# A nanobody on the helix and strand of a response regulator

The binder covers a largely hydrophobic surface on a response regulator from a Planctomycetota bacterium, where a helix lies beside a β-strand. It is a nanobody, numbered here sequentially along its chain. The structures and binding outcomes that follow all come from computation, and none has been measured.

Target sequence: MNESARQSVVLVIEDDSESTSQCTPLVEALGATCYRVSTLEDAESVLVQNAPDVVIVDYSLPDGSGIDLISLIRQAPEHRNTPILLLTGEIHPNELERAVMMGIYAFLARPFSPEEFTKLVSAAIAEEAQRVRNDESK

Starting nanobody: DVQLVESGGGLVQPGGSLRLSCAASESNFADSNWAWYRQGPGEQRELVAVILRIGQTGYADSVKGRFTISRDNAKNMVYLLMSNLRPEDTAVYYCNRIGGTPWGQGTQVTVSS

Folding the sequences together gives this model.
């Protein structure tokens, strides 16, 4: 349906201990391609080979903290401006400050509604698309 | 150059309310994430509330439900509405953009015990 030039790519990093991914169907309903991985290590591998338009990362992952992944993403020049959405069930104040210092786009506390998720992800996709257009017109 | 002027502090009884204001002289105010911090006697400065450029807010557990952060991008202002104040809220309150320096003078909030 939305087969114009290029679909947006969303990378989701969430622990797969839950039976059904809430994120994947919502991302796909926005017309975006969704890559889903469940560890920091696998996310790192995807990021070496791909340039997602939006990254959605769980705070708690089996092999570490989503905060550590955000730090790694921001160190790479090709991902420095990529919008990042942090999913959290609980976040301590100093961890939130660290995430914001690293330039997260937004955070979303679990449990979240599909409407909240869709609004934030759609806005992040639109912002990245505008940034890319501005860079190309120069 | 960012100049930060906090105001609105004072002496208040437990259960009282105060509204803190932060005037920021920064041309990129709207593009920044802003926060309120506080520092009690003998304590380190701690985060109280944050407001992202997209308008999303977050709060320390100790103030959740009692404090409200807001911003006015047209006036380059950040606010902290404090309700149901407790003696433990006694501190110097500071605003800043997340990751920012330098700090302002702060505004003293004293909640009598």
């Amino acid at each position: 349906m939305n087969e114009s030039a290029r679909q947006s790519v969303v990378l989701v990093i969430e622990d797969d201990s839950e039976s059904t991914s809430q994120c994947t169907p919502l991302v796909e309903a926005l017309g975006a391609t969704c890559y889903r991985v469940s560890t920091l290590e696998d996310a790192e591998s995807v990021l070496v080979q791909n340039a997602p338009d939006v990254v959605i990362v769980d705070y708690s992952l089996p092999d570490g903290s989503g905060i550590d992944l955000i730090s790694l993403i921001r160190q790479a020049p090709e991902h420095r401006n990529t919008p990042i959405l942090l999913l959290t069930g609980e976040i301590h104040p100093n961890e939130l400050e660290r995430a914001v210092m690293m330039g997260i786009y937004a955070f979303l506390a679990r449990p979240f509604s599909p409407e909240e998720f869709t609004k934030l992800v759609s806005a992040a996709i639109a912002e990245e698309a505008q940034r890319v257009r501005n860079d190309e017109s120069k | 150059d960012v100049q930060l002027v906090e105001s609105g502090g004072g002496l208040v009884q437990p259960g009282g309310s105060l509204r803190l204001s932060c005037a920021a002289s920064e041309s990129n105010f709207a593009d920044s994430n802003w926060a309120w911090y506080r520092q009690g006697p003998g304590e380190q400065r701690e985060l109280v509330a944050v407001i992202l450029r997209i308008g999303q807010t977050g709060y320390a557990d100790s103030v959740k439900g009692r404090f409200t952060i807001s911003r006015d991008n047209a006036k380059n202002m950040v606010y902290l509405l404090m309700s149901n104040l407790r003696p433990e809220d006694t501190a110097v309150y500071y605003c800043n953009r997340i990751g920012g320096t330098p700090w302002g003078q702060g505004t003293q909030v004293t909640v009598s015990s």

Along the target's helix, the binder's framework Leu47 meets Pro93, and framework Tyr37 hydrogen-bonds to Glu97. Val50 of CDR2 rests on Leu96, Asn33 of CDR1 on Val100, and Ile98 of CDR3 on Val100 and Met101.

CDR2 also follows the target's strand and the loop before it. Its Leu52 lies against Phe107, Ile54 against Tyr105 and Ala106, and Gln56 against Ala106 and Phe107, with a hydrogen bond to the Phe107 backbone. Its Arg53 forms a salt bridge with Glu127 on another target helix.

Each candidate is built from, and compared with, the best design so far, called the reference.

## CDR3 and the helix face

The first candidate, S32Y+I98R+T101D, ranks far lower than the starting design. The model cannot place it reliably, so its contacts are unknown. The binder's Ser32 (CDR1) and Thr101 (CDR3) have no steady partners to lose, whereas Ile98 gives up a hydrophobic match with the target's Val100 and Met101 for a charge. That may be costly, but no single replacement can be blamed.

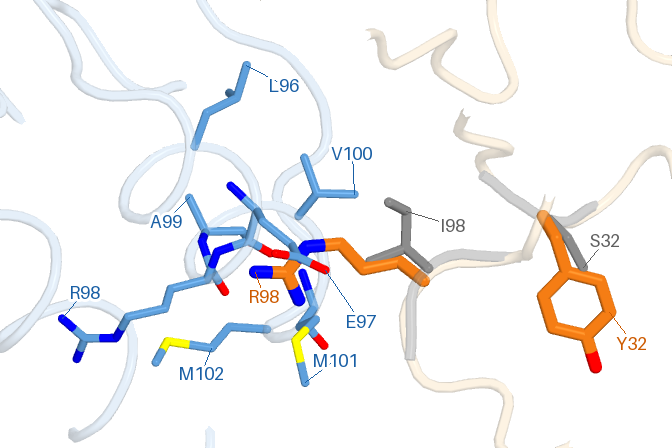
I98R and S32Y, laid onto the earlier pose near target Val100 and Met101, with old side chains gray, new ones orange and target residues blue. Here and below, any dashes link polar atoms that lie close in one sampled model; only those that persist from model to model count as bonds in the text.

With L52F+I98M+G99M, predicted binding is much weaker. Again no dependable pose emerges. The replacements are all hydrophobic, but a ring supplants the CDR2 leucine against target Phe107, and CDR3 gains flexible methionines by target Met101. Shape may matter here as well as greasiness.

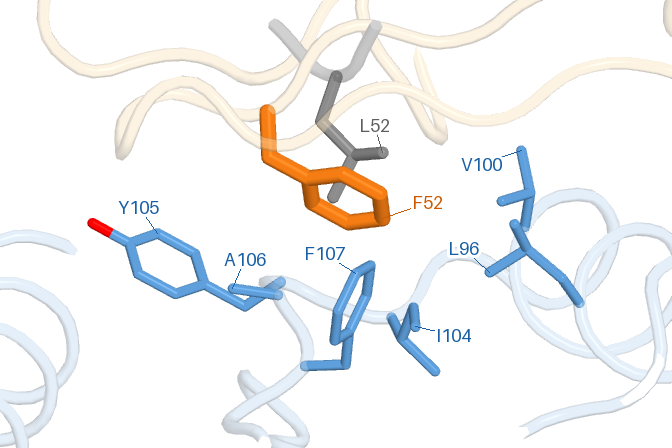
L52F beside target Leu96, Val100 and Phe107.

T57P is predicted to be helpful and becomes the reference. Proline at this CDR2 position only grazes target Phe107, as threonine does. The gains lie elsewhere: the binder's Leu47 reaches target Leu96, and its Leu52 reaches Ala106. Proline restricts the backbone and may reseat the loop.

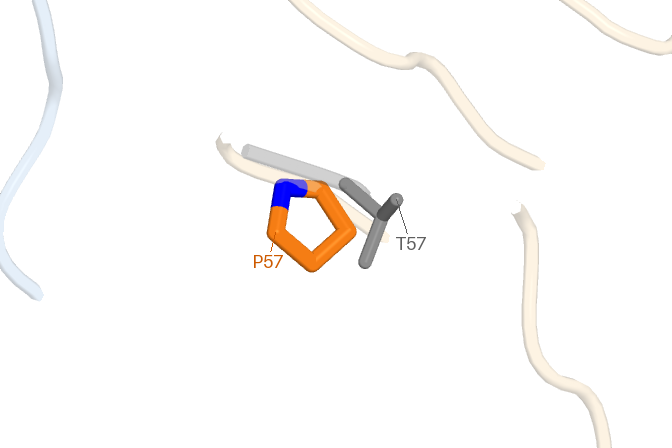
T57P, with no target residue close enough to draw.

Predicted affinity is higher again for P57T+R97Y+I98R, which is carried forward. The restored Thr57 still skims target Phe107. In CDR3, Tyr97 brushes target Met101 where arginine had no steady contact, while Arg98 keeps only a light touch on Met101 in place of isoleucine's packing.

The binder's Asn33 now hydrogen-bonds to the backbone of target Val100 and Ile104, and its Ala35 meets Met101. Its Leu47 leaves Leu96, but its Asp61 is no longer near the like charge of target Glu90. The credit cannot be divided, though arginine at binder position 98 is evidently tolerable in this setting.

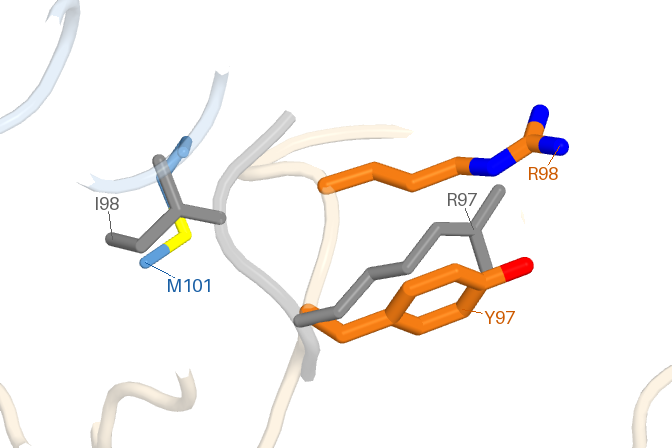
I98R and R97Y near target Met101, with the old binder laid onto the new pose.

N33Q+T57K+Y59V+G99W ranks far below this reference. No convincing complex is found. Glutamine may be too long to keep the hydrogen bonds of binder Asn33, and tryptophan adds great bulk where Gly99 skirts target Glu97 and Met101. The CDR2 replacements alter only glancing contacts with target Phe107 and Pro93.

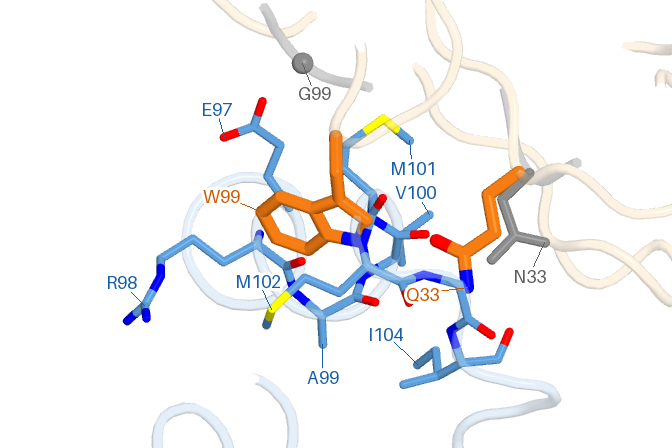
N33Q and G99W laid onto the earlier pose, near target Glu97, Val100, Met101 and Ile104.

## CDR2 between helix and strand

For D31N+A35G+G58F+R98I, predicted binding is stronger, and it takes over as the reference. Gly58 of CDR2 has no steady contact, but phenylalanine there lies against the target's Ile91, Pro93, Leu96 and Phe107, a hydrophobic cluster well suited to an aromatic ring. The restored Ile98 again covers target Val100 and Met101.

In CDR1, position 31 stays out of contact and Gly35 gives up target Met101. The binder also loses Asn33's backbone hydrogen bonds and Val50's contact with target Val100. The new packing plausibly outweighs these losses, although this candidate alone cannot show which part counts.

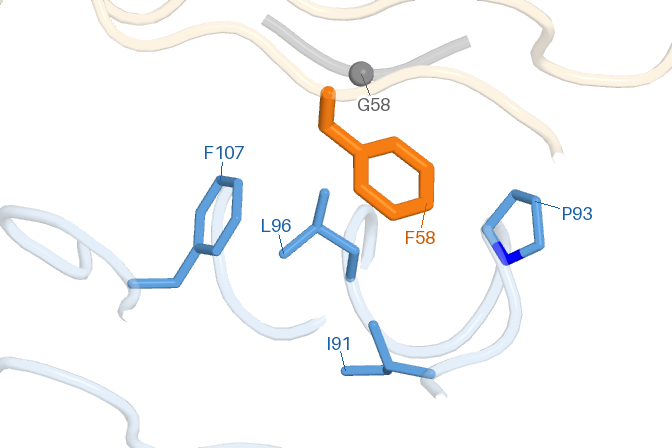
G58F among target Ile91, Pro93, Leu96 and Phe107.

R53E+Q56I+T57D+F58L is predicted to be very harmful. Its position on the target is unresolved. Within CDR2, it turns the salt-bridge partner of target Glu127 into a like charge, adds another acid, removes the glutamine that bonds to the Phe107 backbone and shrinks the ring at 58. Several of these could contribute.

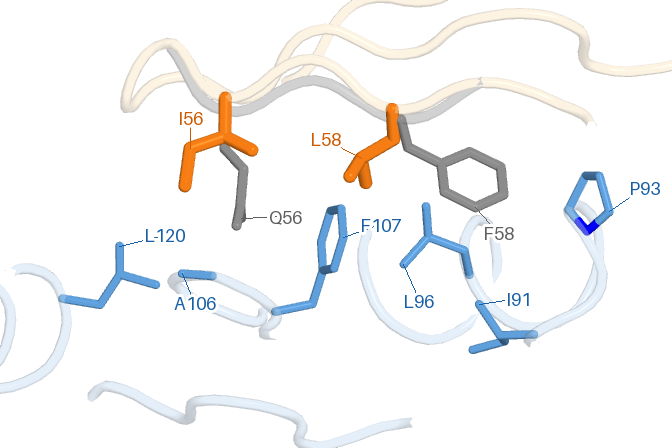
F58L and Q56I laid onto the earlier pose, near target Ile91, Pro93, Leu96, Ala106 and Phe107.

Predicted affinity is much lower with N33D+I98P+G99K. The binder's Asp33 loses target Val100, Pro98 retains only Met101, and Lys99 merely brushes Met101, as glycine does. Its Val50 picks up Val100, but Leu47 leaves Pro93. Poorer cover of the hydrophobic helix face is a likely cause.

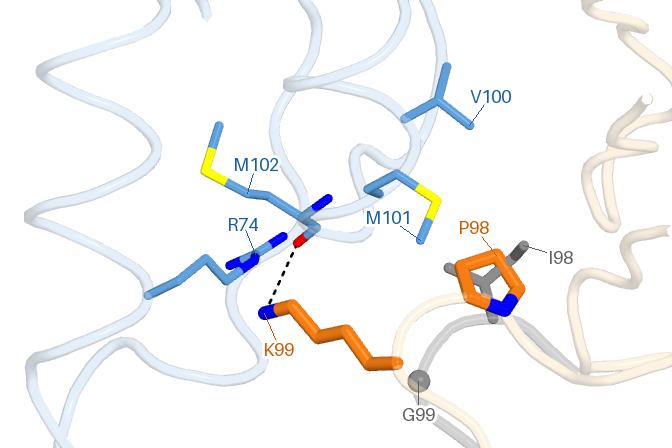
I98P and G99K near target Val100 and Met101, with the old binder laid onto the new pose.

The single replacement I54L ranks lower. Leucine at this CDR2 position keeps target Tyr105 but loses Ala106. The two side chains are isomers, so isoleucine's branch close to the backbone probably makes the better fit against the strand.

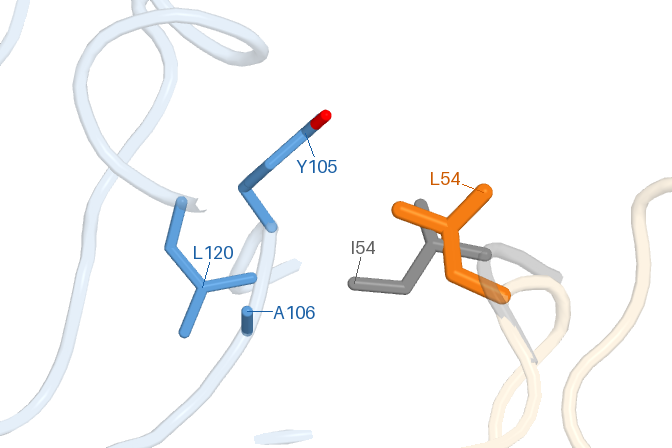
I54L beside target Tyr105 and Ala106.

F58G leaves predicted binding much weaker. Without the ring, the binder only grazes target Leu96 and Phe107, and loses Ile91 and Pro93 at this position. This isolates Phe58 as a major support of the reference's modelled interface.

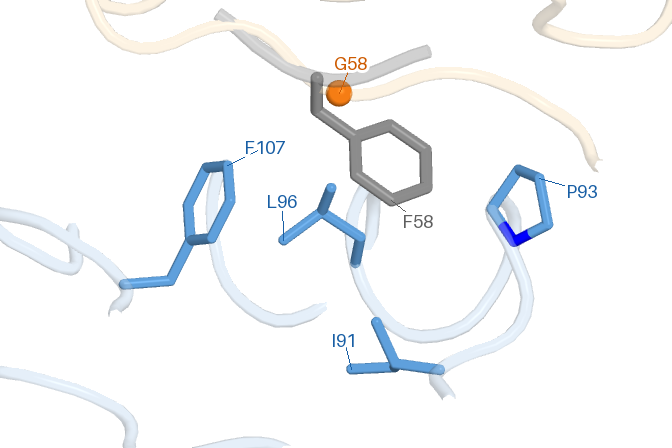
F58G beside target Ile91, Pro93, Leu96 and Phe107.

## The loops along Val100 to Phe107

N33K+I54V+F58S+I98G falls far below the reference in rank. The model settles on no pose. Binder positions 54, 58 and 98 all lose hydrophobic bulk, and a charge replaces the asparagine against target Val100. Losing the ring at 58 could be enough by itself, given F58G.

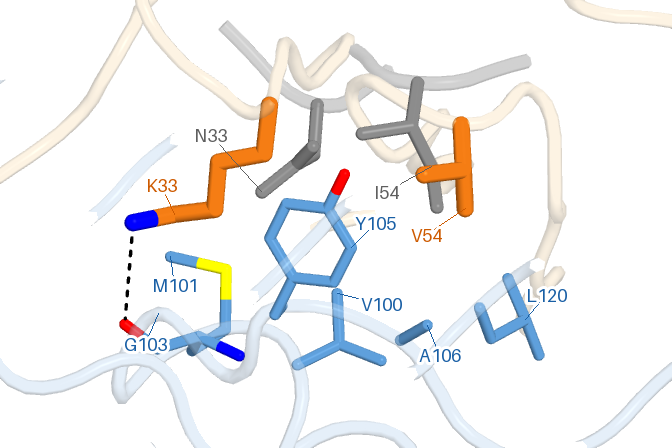
I54V and N33K near target Val100, Tyr105 and Ala106.

Much lower predicted affinity also follows N33S+Q56R+I98Y. With the docking uncertain, only the old contacts guide us. Serine shortens the binder's reach toward target Val100, arginine may not reproduce Gln56's bond to the strand, and tyrosine may crowd Val100 and Met101.

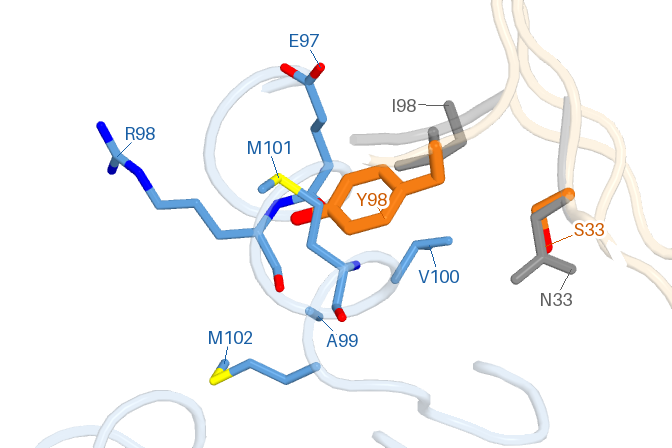
I98Y and N33S laid onto the earlier pose, near target Glu97, Val100 and Met101.

R53Y+I54L+G99D ranks far lower. It too lacks a trustworthy pose. It removes the binder's positive charge opposite target Glu127, repeats the unfavorable leucine at 54 and introduces an acid near target Met101. Their separate costs are unknown.

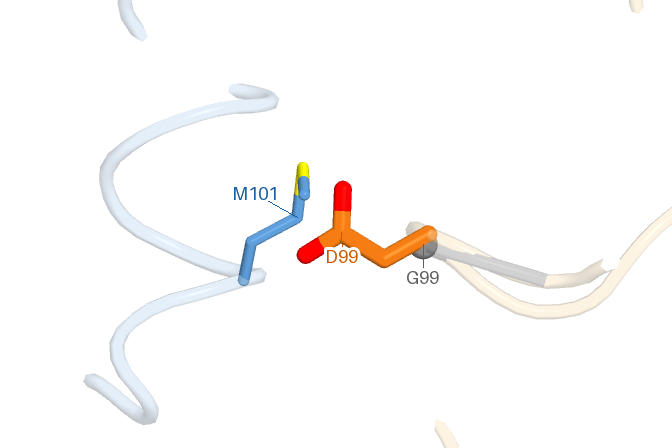
G99D laid onto the earlier pose, beside target Met101.

On its own, I98F is predicted to be very harmful. Yet the ring keeps target Val100 and Met101 and adds Glu97, while binder Val50 gains Val100. The losses are across the interface, where the binder's Leu47 and Phe58 both leave target Pro93. The larger side chain may tilt the nanobody away from that end of the helix.

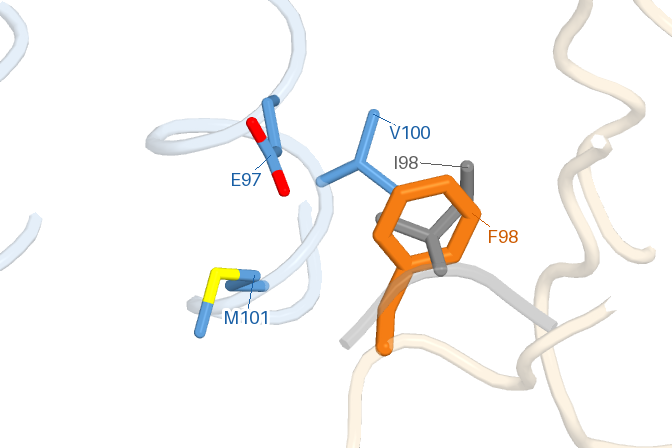
I98F against target Glu97, Val100 and Met101.

Predicted binding is far weaker for N33I+I54Y+Q56I+T57W. No reliable placement is found. Isoleucine cannot offer the side-chain hydrogen bond that Gln56 makes to the backbone of target Phe107, and large rings at 54 and 57 may crowd CDR2 against the strand. The effect of isoleucine facing target Val100 cannot be separated out.

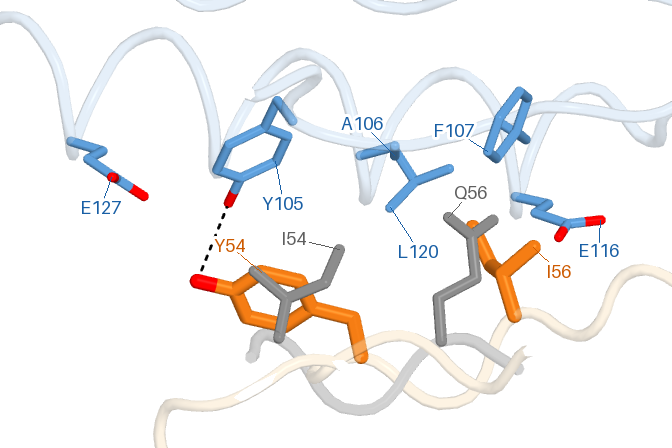
I54Y and Q56I near target Tyr105, Ala106 and Phe107.

## The Pro93 end and the rim

F58W is predicted to be harmless, ranking about level, and the reference stays. Tryptophan holds target Pro93, Leu96 and Phe107 but not Ile91, and binder Leu47 slips off Pro93. The site seems to accept a larger aromatic without rewarding it.

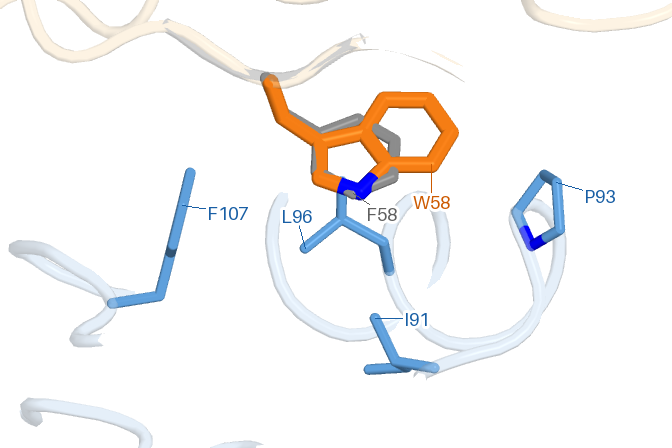
F58W among target Ile91, Pro93, Leu96 and Phe107.

With T57N+F58N+G99F, predicted affinity is lower. The binder's Asn57 still skims target Phe107, and Asn58 reaches Ile91, Leu96 and Phe107 but misses Pro93. Its Phe99 brushes the target's Arg98 and Met101, while its own Ile98 loses Val100 and Met101.

In return, binder Asn33 regains its backbone hydrogen bonds and Tyr37 meets target Met101. These gains apparently fail to offset a polar group in the hydrophobic cluster and the lost CDR3 packing.

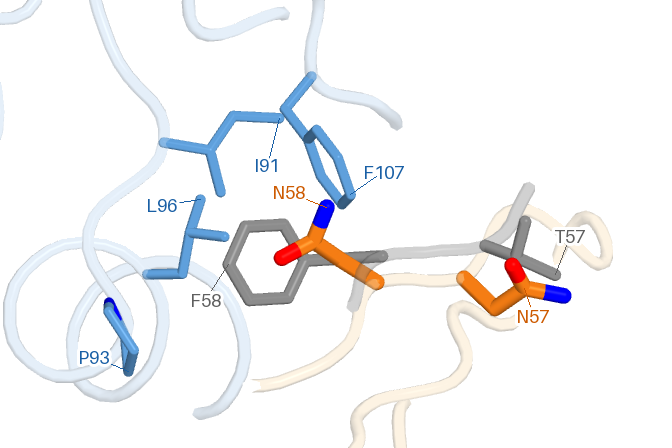
F58N and T57N near target Ile91, Pro93, Leu96 and Phe107.

S32Y+G35A+G55L+T101K ranks far lower. None of these positions, spread over the three CDRs, has a steady target contact before or after. Binder Ile98 gains target Glu97 and Phe58 loses Pro93, echoing I98F, but the contacts do not explain so large a fall.

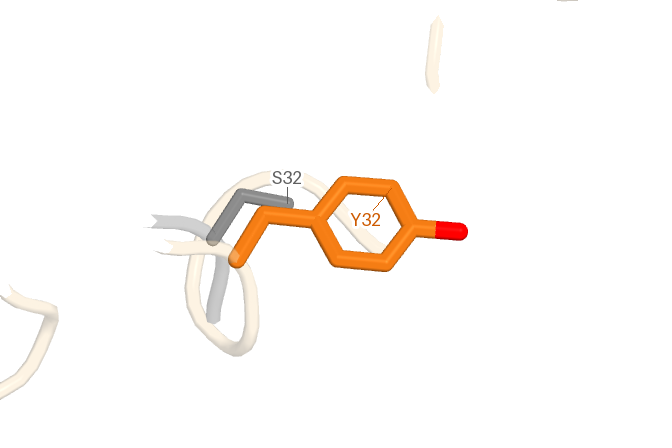
S32Y, with no target residue close enough to draw.

## What this surface wants

The best design is the reference established by D31N+A35G+G58F+R98I. It differs from the start by D31N+A35G+G58F+R97Y and ranks far higher, with a confidently modelled interface.

Final nanobody: DVQLVESGGGLVQPGGSLRLSCAASESNFANSNWGWYRQGPGEQRELVAVILRIGQTFYADSVKGRFTISRDNAKNMVYLLMSNLRPEDTAVYYCNYIGGTPWGQGTQVTVSS

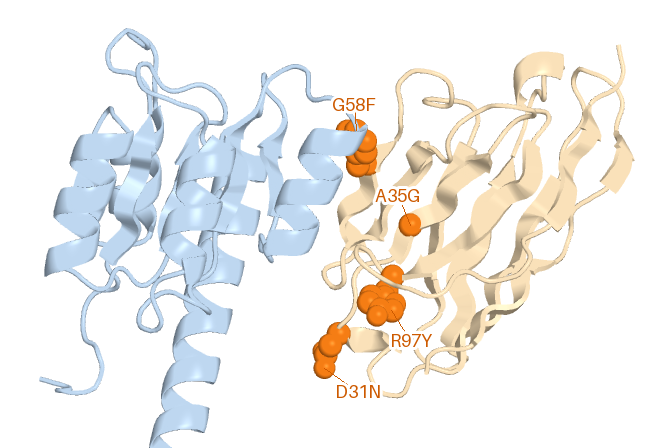
The whole final complex, with the target pale blue, the binder pale orange and side chains that differ from the start as orange spheres.

The predictions favor an aromatic side chain at binder position 58, against the target's Ile91, Pro93, Leu96 and Phe107. Phenylalanine and tryptophan serve about equally. They also favor isoleucine at 54, against Tyr105 and Ala106, and, in this design, isoleucine over phenylalanine at 98, against Val100 and Met101. Single replacements support each of these preferences.

Around them, the best design keeps its Gln56 bonded to the target's strand, Arg53 paired with Glu127, Leu52 on Val100 and Phe107, and Asn33 on Val100. Framework Tyr37 and Leu47 hold the target's Glu97 and Pro93. These are sensible to preserve, though none is tested alone.

The predictions argue against emptying position 58, swapping in leucine at 54 or putting a ring at 98, and they suggest caution with bulk or charge that might disturb the fit at either end of the helix. On this surface, an added contact can come with a lower predicted affinity when packing elsewhere gives way.